# Reviewing an antibody Fv against the Ribonuclease 3 DRBM domain

The surface this antibody covers spans the C-terminal helix and the neighbouring β-strands of the DRBM domain of Caenorhabditis elegans Ribonuclease 3. The heavy chain lies mainly along the helix, while the light chain reaches across the strands. All structures and changes in binding described here are computed, and none is measured.

Target sequence: DAKSHLQQWCLAMRDPSSSEPDMPEYRVLGIEGPTNNRIFKIAVYYKGKRLASAAESNVHKAELRVAELALANLES

Starting design: VH: EVQLVESGAEVKKPGSSVKVSCKASGYSITKGVIHWVRQAPGQGLEWMGGIIPLFGRTYYAQKFQGRVTITADESTSTAYMELSSLRSEDTAVYYCARGILLFGEYEFVWGQGTTVTVSS VL: QSALTQPASVSGSLGQSVTISCTGTSSDIFSLLLFSWYQQHPGKAPNLMIYESKRASGVSNRFSGSKSGNTASLTISGLQAEDEADYYCSSSLFELTLVFGGGTKLTVL

Computed backbone of the complex, before any changes:
Amino acid sequence: DAKSHLQQWCLAMRDPSSSEPDMPEYRVLGIEGPTNNRIFKIAVYYKGKRLASAAESNVHKAELRVAELALANLES
Amino acid sequence: EVQLVESGAEVKKPGSSVKVSCKASGYSITKGVIHWVRQAPGQGLEWMGGIIPLFGRTYYAQKFQGRVTITADESTSTAYMELSSLRSEDTAVYYCARGILLFGEYEFVWGQGTTVTVSS
Amino acid sequence: QSALTQPASVSGSLGQSVTISCTGTSSDIFSLLLFSWYQQHPGKAPNLMIYESKRASGVSNRFSGSKSGNTASLTISGLQAEDEADYYCSSSLFELTLVFGGGTKLTVL
Repeated sequence: DAKSHLQQWCLAMRDPSSSEPDMPEYRVLGIEGPTNNRIFKIAVYYKGKRLASAAESNVHKAELRVAELALANLES
Repeated sequence: EVQLVESGAEVKKPGSSVKVSCKASGYSITKGVIHWVRQAPGQGLEWMGGIIPLFGRTYYAQKFQGRVTITADESTSTAYMELSSLRSEDTAVYYCARGILLFGEYEFVWGQGTTVTVSS
Repeated sequence: QSALTQPASVSGSLGQSVTISCTGTSSDIFSLLLFSWYQQHPGKAPNLMIYESKRASGVSNRFSGSKSGNTASLTISGLQAEDEADYYCSSSLFELTLVFGGGTKLTVL
């Protein structure tokens, strides 16, 4: 899936001489909407830079969507 | 140089459908997001929806949900927007645009626009 | 979707500065919104000028963007005749969906 692909991309870009982990980090930016219709806003970061953000009806879908957008924003 | 070239102007009758094409040149259509934005005569810009062509993932403005279909064909590097059940209020210039975020630098390139006229 | 409010028109004299405002409706989510500004000359497609506070490639440093509270602002300094155009703000909760303001017509006197 897109999360696995993004992780593979990040690992391929890793500096093997660095001790600092360079994995994608998913963060919840916010939640909006009534209790029965929540929207979760997620961003994914790599080395402190935001690669993309997305919103969906649950965290899992939002993480998948933001990973898709991050991959689309990266190299073809 | 990245360019988006849209199909030609169309005249349609109410109740019909229109399908506008948006061909990318200078890059693969799979980079970034393709957006569709329309502008009625004398009016502002109105986002209709978009697609992440790499994954075929679409998003639609609530106003257009159920009437608009956005697709992309990687083999021809072309995105499409189809709007059904046309009304006179759908008369507008229809733009495609590509947005992409590259290491903190955002690019947003617009097509030339396609005039769609809906008249009895 | 959040509504974005822009003044219908603004004006300024050659060489002066103007600021165009773009105000959202909710302060609770405003910090999460990504704002952009587009310039559109008559009969032409729009062009991206500002994404957040950064100028798009090739855009003059006379254009700057800022955000404070629930208002994003586009400032144009050293007004020139060619700055006369329509200006649209746009917001996004994420990079996939957009909301446009109603547009502001800038007249250079």

Binder residues carry H: for the heavy chain or L: for the light chain, and target residues have no prefix. Numbering is sequential along each chain.

## H:Ile100Val

In the starting design, H:Ile100 of CDR-H3 rests against Asn73. With valine, one carbon shorter, the variant is predicted to bind far better and becomes the best design so far. The valine only grazes Asn73, but H:Thr30 now meets Glu75, and H:Lys31 hydrogen-bonds to the backbone of Asn73 and Glu75. Less bulk may let the end of the helix settle against CDR-H1.

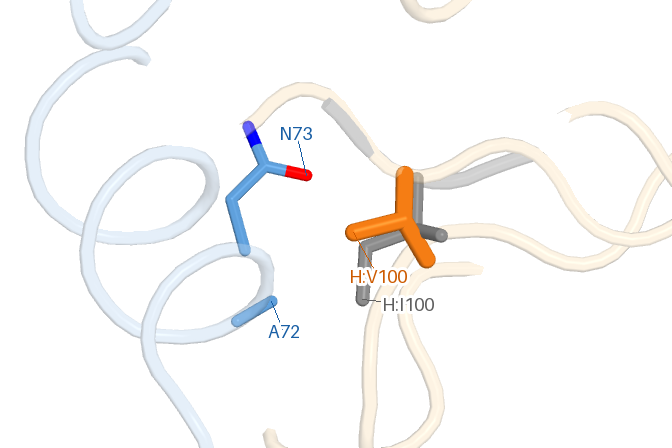
H:Ile100Val beside Ala72 and Asn73, with the old side chain gray, the new one orange and target residues blue. Each close-up shows one of several predicted models, with close polar atoms joined by dashes; the discussion ignores those that don't recur across predictions.

## H:Thr30Phe/H:Phe55His/L:Leu93Thr

H:Thr30 touches Glu75, H:Phe55 of CDR-H2 lies on Glu68 and Leu71, and L:Leu93 of CDR-L3 meets Lys41. Computed binding goes down sharply. The variant has no reliable bound structure, so weaker hydrophobic packing is only a possibility, and no single mutation can be blamed.

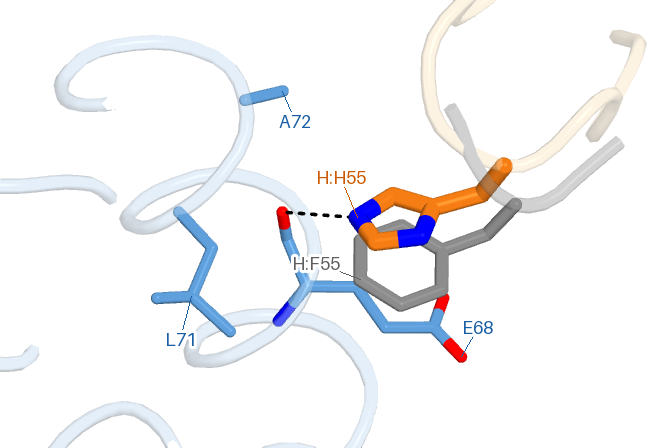
H:Phe55His with Glu68, Leu71 and Ala72.

## H:Arg57Thr/L:Phe94Ser

H:Arg57 of CDR-H2 forms a salt bridge with Glu68 but presses against the similarly charged Arg65. L:Phe94 of CDR-L3 covers Ser53, Ala54 and Ala55. Predicted affinity is higher, and both mutations are carried forward.

The threonine touches Arg65 and hydrogen-bonds to Glu68, while the serine retains only the Ala54 contact. Elsewhere, H:Phe55 reaches Ala2, and Lys41 trades its contact with L:Ile29 for packing and a backbone hydrogen bond with L:Leu32. The smaller side chains may allow a better fit, though their contributions are not separated here.

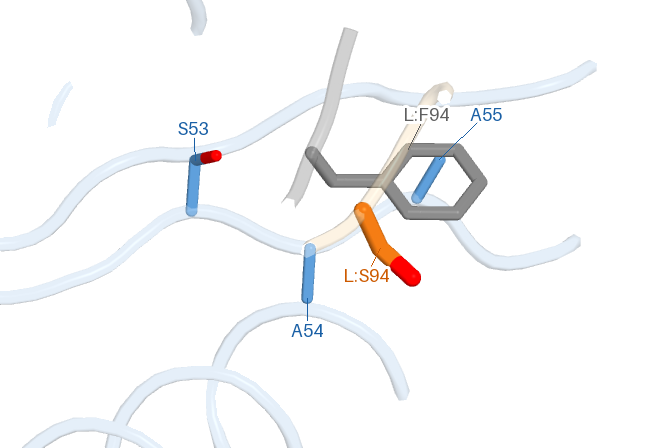
L:Phe94Ser with Ser53, Ala54 and Ala55.

## L:Ser92Thr

L:Ser92 of CDR-L3 has no lasting contact with the target. Computed binding is essentially unchanged, so serine stays. The threonine merely brushes Lys41, probably too lightly to matter.

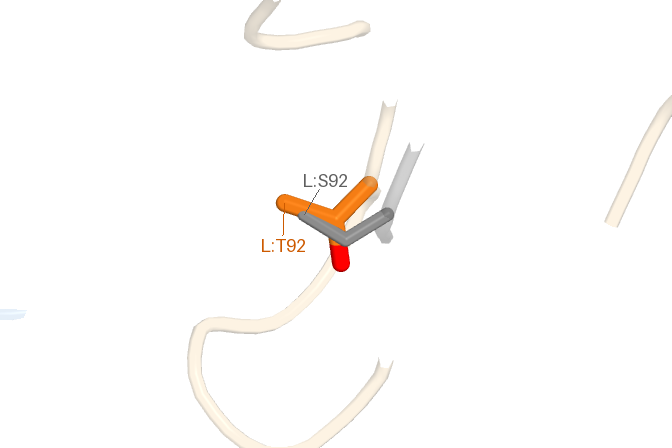
L:Ser92Thr, with no target residue near enough to draw.

## H:Phe103Asp/L:Leu33Gly/L:Leu34Asp

H:Phe103 of CDR-H3 sits against Lys49, Leu51 and Leu74. In CDR-L1, L:Leu33 makes no consistent contact, and L:Leu34 skims Lys41 and Ser53. The result is a predicted gain, making this the best design so far.

L:Asp34 forms salt bridges with Lys41 and Arg50, whereas H:Asp103 only grazes Lys49 and L:Gly33 only grazes Lys41. Placing a carboxylate against basic strand residues is the likeliest benefit, although no variant isolates it.

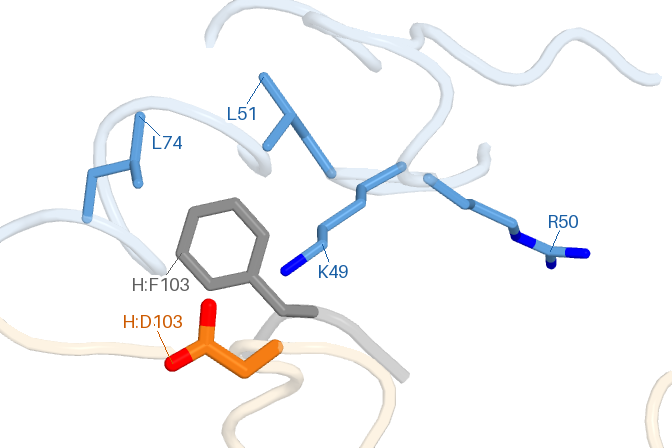
H:Phe103Asp with Lys49, Arg50, Leu51 and Leu74.

## H:Gly32Leu

H:Gly32 of CDR-H1 shares a backbone-to-backbone hydrogen bond with Ala72. The leucine variant is predicted to bind far worse. That bond disappears, as do those from H:Thr30 to Glu75 and from H:Lys31 to Asn73, and new contacts elsewhere do not compensate. A bulky side chain probably holds the loop away from the helix.

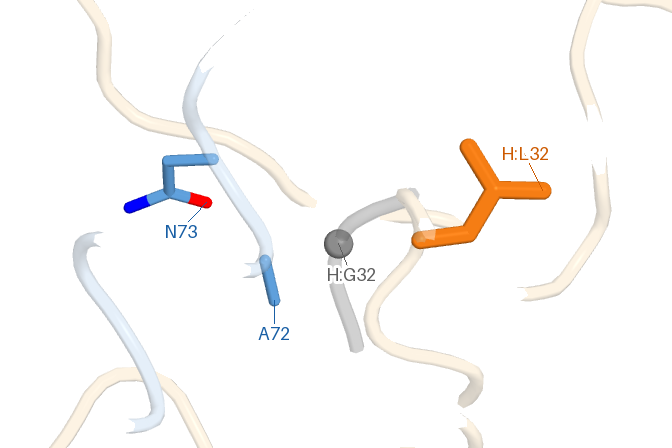
H:Gly32Leu with Ala72 and Asn73.

## H:Thr30Asn/H:Ile52Phe/H:Leu102Gln

H:Thr30 hydrogen-bonds to Glu75, H:Ile52 of CDR-H2 leans on Leu69, and H:Leu102 of CDR-H3 lightly contacts Asn73 and Leu74. Together the mutations bring a large predicted loss. The binder can no longer be placed with confidence. An aromatic ring might crowd Leu69, but there are no contacts to confirm this.

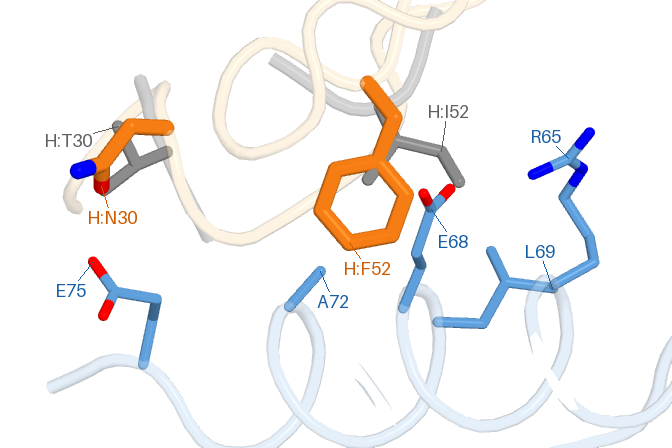
H:Ile52Phe and H:Thr30Asn, overlaid on the earlier design's pose, with Arg65, Glu68, Leu69, Ala72 and Glu75.

## H:Thr57Arg

H:Thr57 touches Arg65 and hydrogen-bonds to Glu68. Restoring arginine leaves predicted affinity about level, and threonine is retained. The salt bridge to Glu68 returns along with the like-charge pairing at Arg65, and the effects may cancel. This hints that L:Phe94Ser supplies the earlier predicted gain, although the surrounding design now differs.

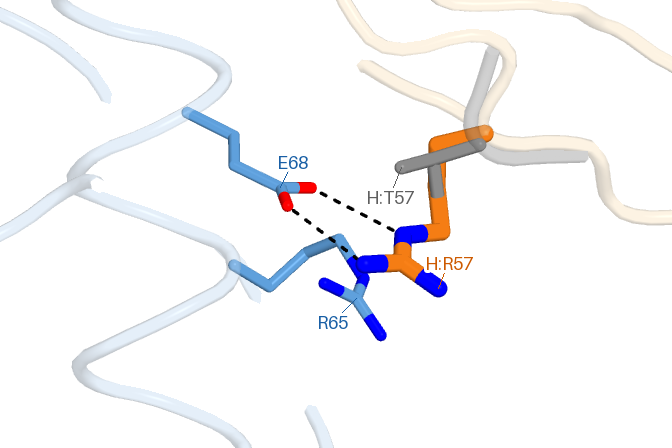
H:Thr57Arg with Arg65 and Glu68.

## L:Asp28Asn

L:Asp28 of CDR-L1 lies against Glu32, another acid. The mutation makes no appreciable difference to computed binding and is not adopted. Asparagine keeps the contact without the charge, which suggests that any repulsion here costs little.

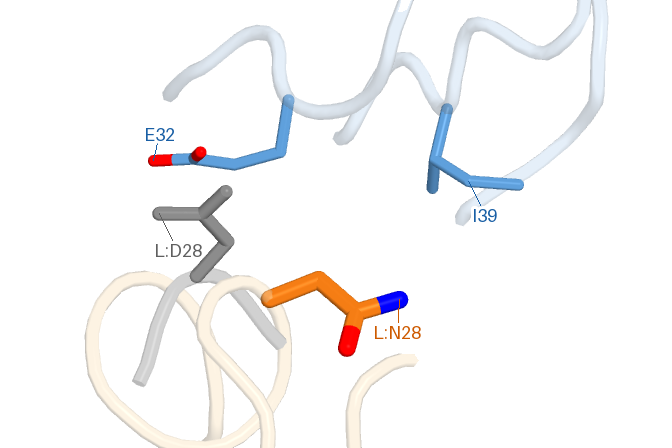
L:Asp28Asn with Glu32 and Ile39.

## H:Leu101Asp

H:Leu101 of CDR-H3 hydrogen-bonds to Asn73 through its backbone. The variant is predicted to bind about equally well, so leucine stays. Aspartate preserves that bond and adds a salt bridge to Arg50, while its loop neighbours gain packing. The cost of stripping water from the carboxylate may offset these additions, and Arg50 already has a partner in L:Asp34.

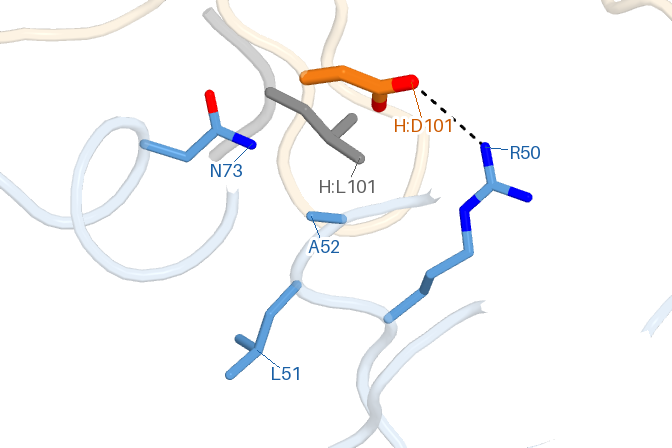
H:Leu101Asp with Arg50, Leu51, Ala52 and Asn73.

## H:Thr30Glu/H:Lys31Val/L:Ser92Gln

H:Thr30 bonds to Glu75, H:Lys31 bonds to the backbone of Asn73 and Glu75, and L:Ser92 now brushes Lys41. Predicted affinity is much lower.

The binder shifts, and neither new heavy-chain residue holds a contact, while L:Gln92 remains marginal. H:Leu54 also loses Glu75, and L:Glu95 loses its backbone pairing with Ser53. Disruption of CDR-H1 is the likely cause, since valine has no side-chain hydrogen-bond donor and glutamate could repel Glu75.

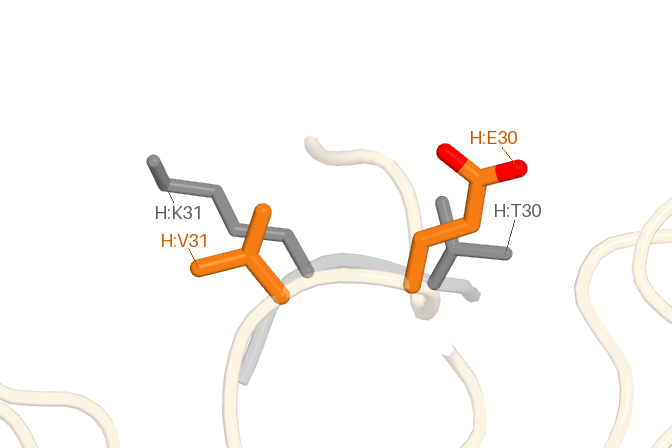
H:Lys31Val and H:Thr30Glu, with the old binder overlaid on the new pose and no target residue near enough to draw.

## H:Lys31Trp/H:Phe55Asn

H:Lys31 holds the backbone at the end of the helix, and H:Phe55 covers Ala2, Glu68 and Leu71. Replacing both is expected to hurt badly. No dependable pose emerges. Losing the lysine's hydrogen bonds, the phenylalanine's packing or both could be responsible.

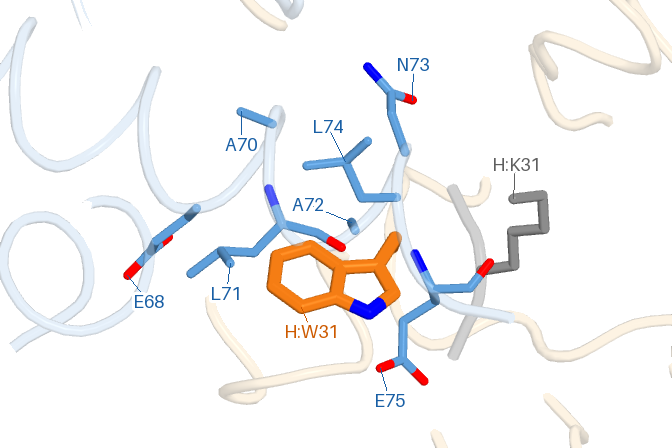
H:Lys31Trp, overlaid on the earlier design's pose, with Glu68 and Ala70 through Glu75.

## H:Lys31Arg/L:Asp28Asn/L:Ser94Lys

H:Lys31 bonds to Asn73 and Glu75, L:Asp28 touches Glu32, and L:Ser94 sits on Ala54. Computed binding goes down.

Arginine keeps the bond to Glu75 but not the one to Asn73. L:Lys94 contacts Ile39 instead of Ala54, L:Glu95 loses its hydrogen bonds to Ser53, and L:Asp34 loses its bridge to Arg50. Because L:Asp28Asn is neutral alone, one or both of the long basic replacements probably account for the result.

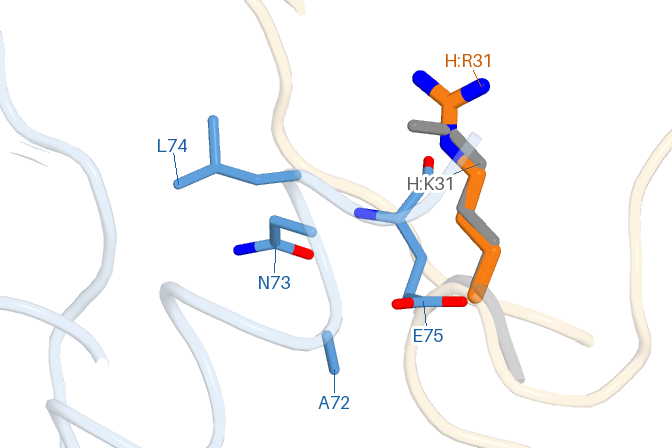
H:Lys31Arg with Ala72, Asn73, Leu74 and Glu75.

## L:Leu32Ala/L:Glu95Asp/L:Leu96Ile

L:Leu32 of CDR-L1 touches Gly30 and Glu32, and its backbone bonds to Lys41. In CDR-L3, L:Glu95 contacts Ala52 and Leu69 and hydrogen-bonds to Asn73 and the Ser53 backbone, while L:Leu96 skims Arg65 and Leu69. Predicted affinity holds steady, and the mutations are not kept.

Alanine gives up the packing but retains the Lys41 bond. Aspartate still holds the Ser53 backbone and exchanges the Asn73 bond for another to Ser53, and isoleucine grazes Leu69. The preserved backbone bonds may explain the tolerance.

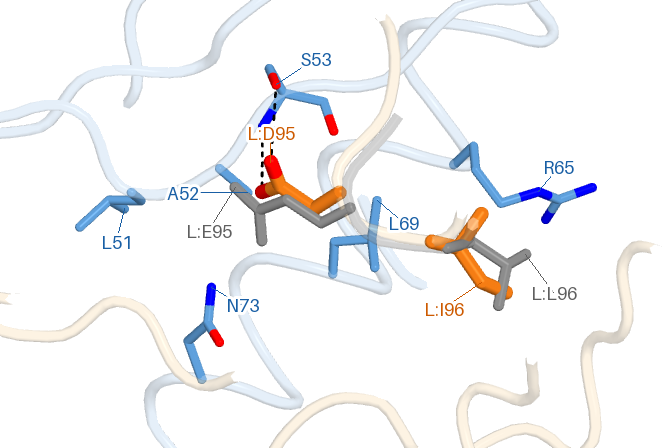
L:Glu95Asp and L:Leu96Ile with Ala52, Ser53, Arg65, Leu69 and Asn73.

## H:Leu54Phe/L:Glu95Arg

H:Leu54 of CDR-H2 nestles against Leu71, Ala72 and Glu75, while L:Glu95 links strand residue Ser53 with helix residue Asn73. The predicted loss is large. Without a trustworthy pose the cause is uncertain. Phenylalanine may be too bulky, and arginine cannot accept hydrogen bonds as a carboxylate does.

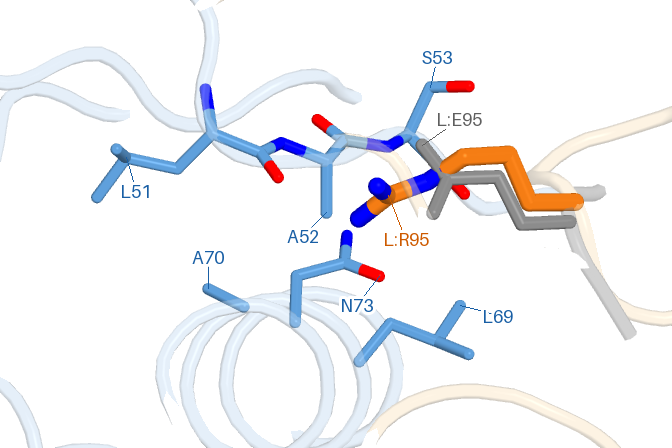
L:Glu95Arg, overlaid on the earlier design's pose, with Ala52, Ser53, Leu69 and Asn73.

## H:Ile52Glu

H:Ile52 makes a hydrophobic contact with Leu69. With glutamate, the design is predicted to bind worse. The new side chain still reaches Leu69 and adds Ala72, but it brings a negative charge close to Glu68. Repulsion and partial burial of that charge probably outweigh the added contact.

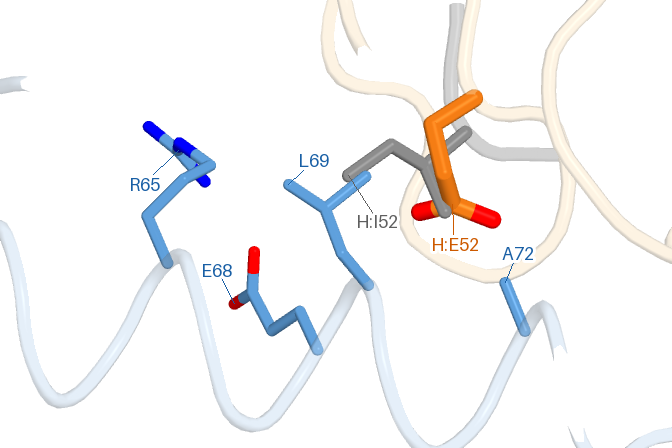
H:Ile52Glu with Arg65, Glu68, Leu69 and Ala72.

## The final design and what the target wants

The best design overall combines H:Arg57Thr/H:Ile100Val/H:Phe103Asp with L:Leu33Gly/L:Leu34Asp/L:Phe94Ser. It is predicted to bind far better than the starting design, with a confidently modelled interface.

Final design: VH: EVQLVESGAEVKKPGSSVKVSCKASGYSITKGVIHWVRQAPGQGLEWMGGIIPLFGTTYYAQKFQGRVTITADESTSTAYMELSSLRSEDTAVYYCARGVLLDGEYEFVWGQGTTVTVSS VL: QSALTQPASVSGSLGQSVTISCTGTSSDIFSLGDFSWYQQHPGKAPNLMIYESKRASGVSNRFSGSKSGNTASLTISGLQAEDEADYYCSSSLSELTLVFGGGTKLTVL

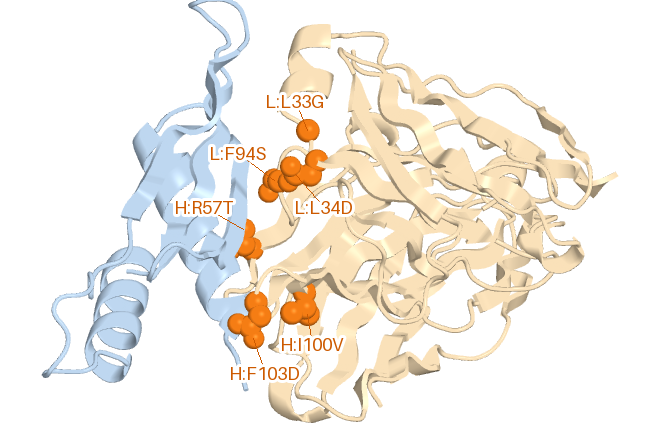
The final complex, with the target pale blue, the binder pale orange and side chains that differ from the start as orange spheres.

At the end of the target helix, the predictions favor a close approach by CDR-H1, with H:Thr30, H:Lys31 and H:Gly32 hydrogen-bonding along Ala72, Asn73 and Glu75. The clearest single-mutation evidence supports glycine over leucine at H:32 and valine over isoleucine at H:100. Along the helix face, they favor hydrophobic H:Ile52, H:Leu54 and H:Phe55, though the latter two are changed only in combinations.

On the strands, the predictions favor an acid at L:34 facing Lys41 and Arg50, a small residue at L:94, and glutamate or aspartate at L:95 beside Ser53, all inferred from combined mutations. H:57 accepts threonine or arginine, and adjusting charge at L:28 or H:101 brings no predicted benefit. The changes to avoid are bulk at H:32 and negative charge at H:52 and, less certainly, replacing H:Thr30 or H:Lys31, a polar residue at H:55, or a long basic side chain at L:94 or L:95.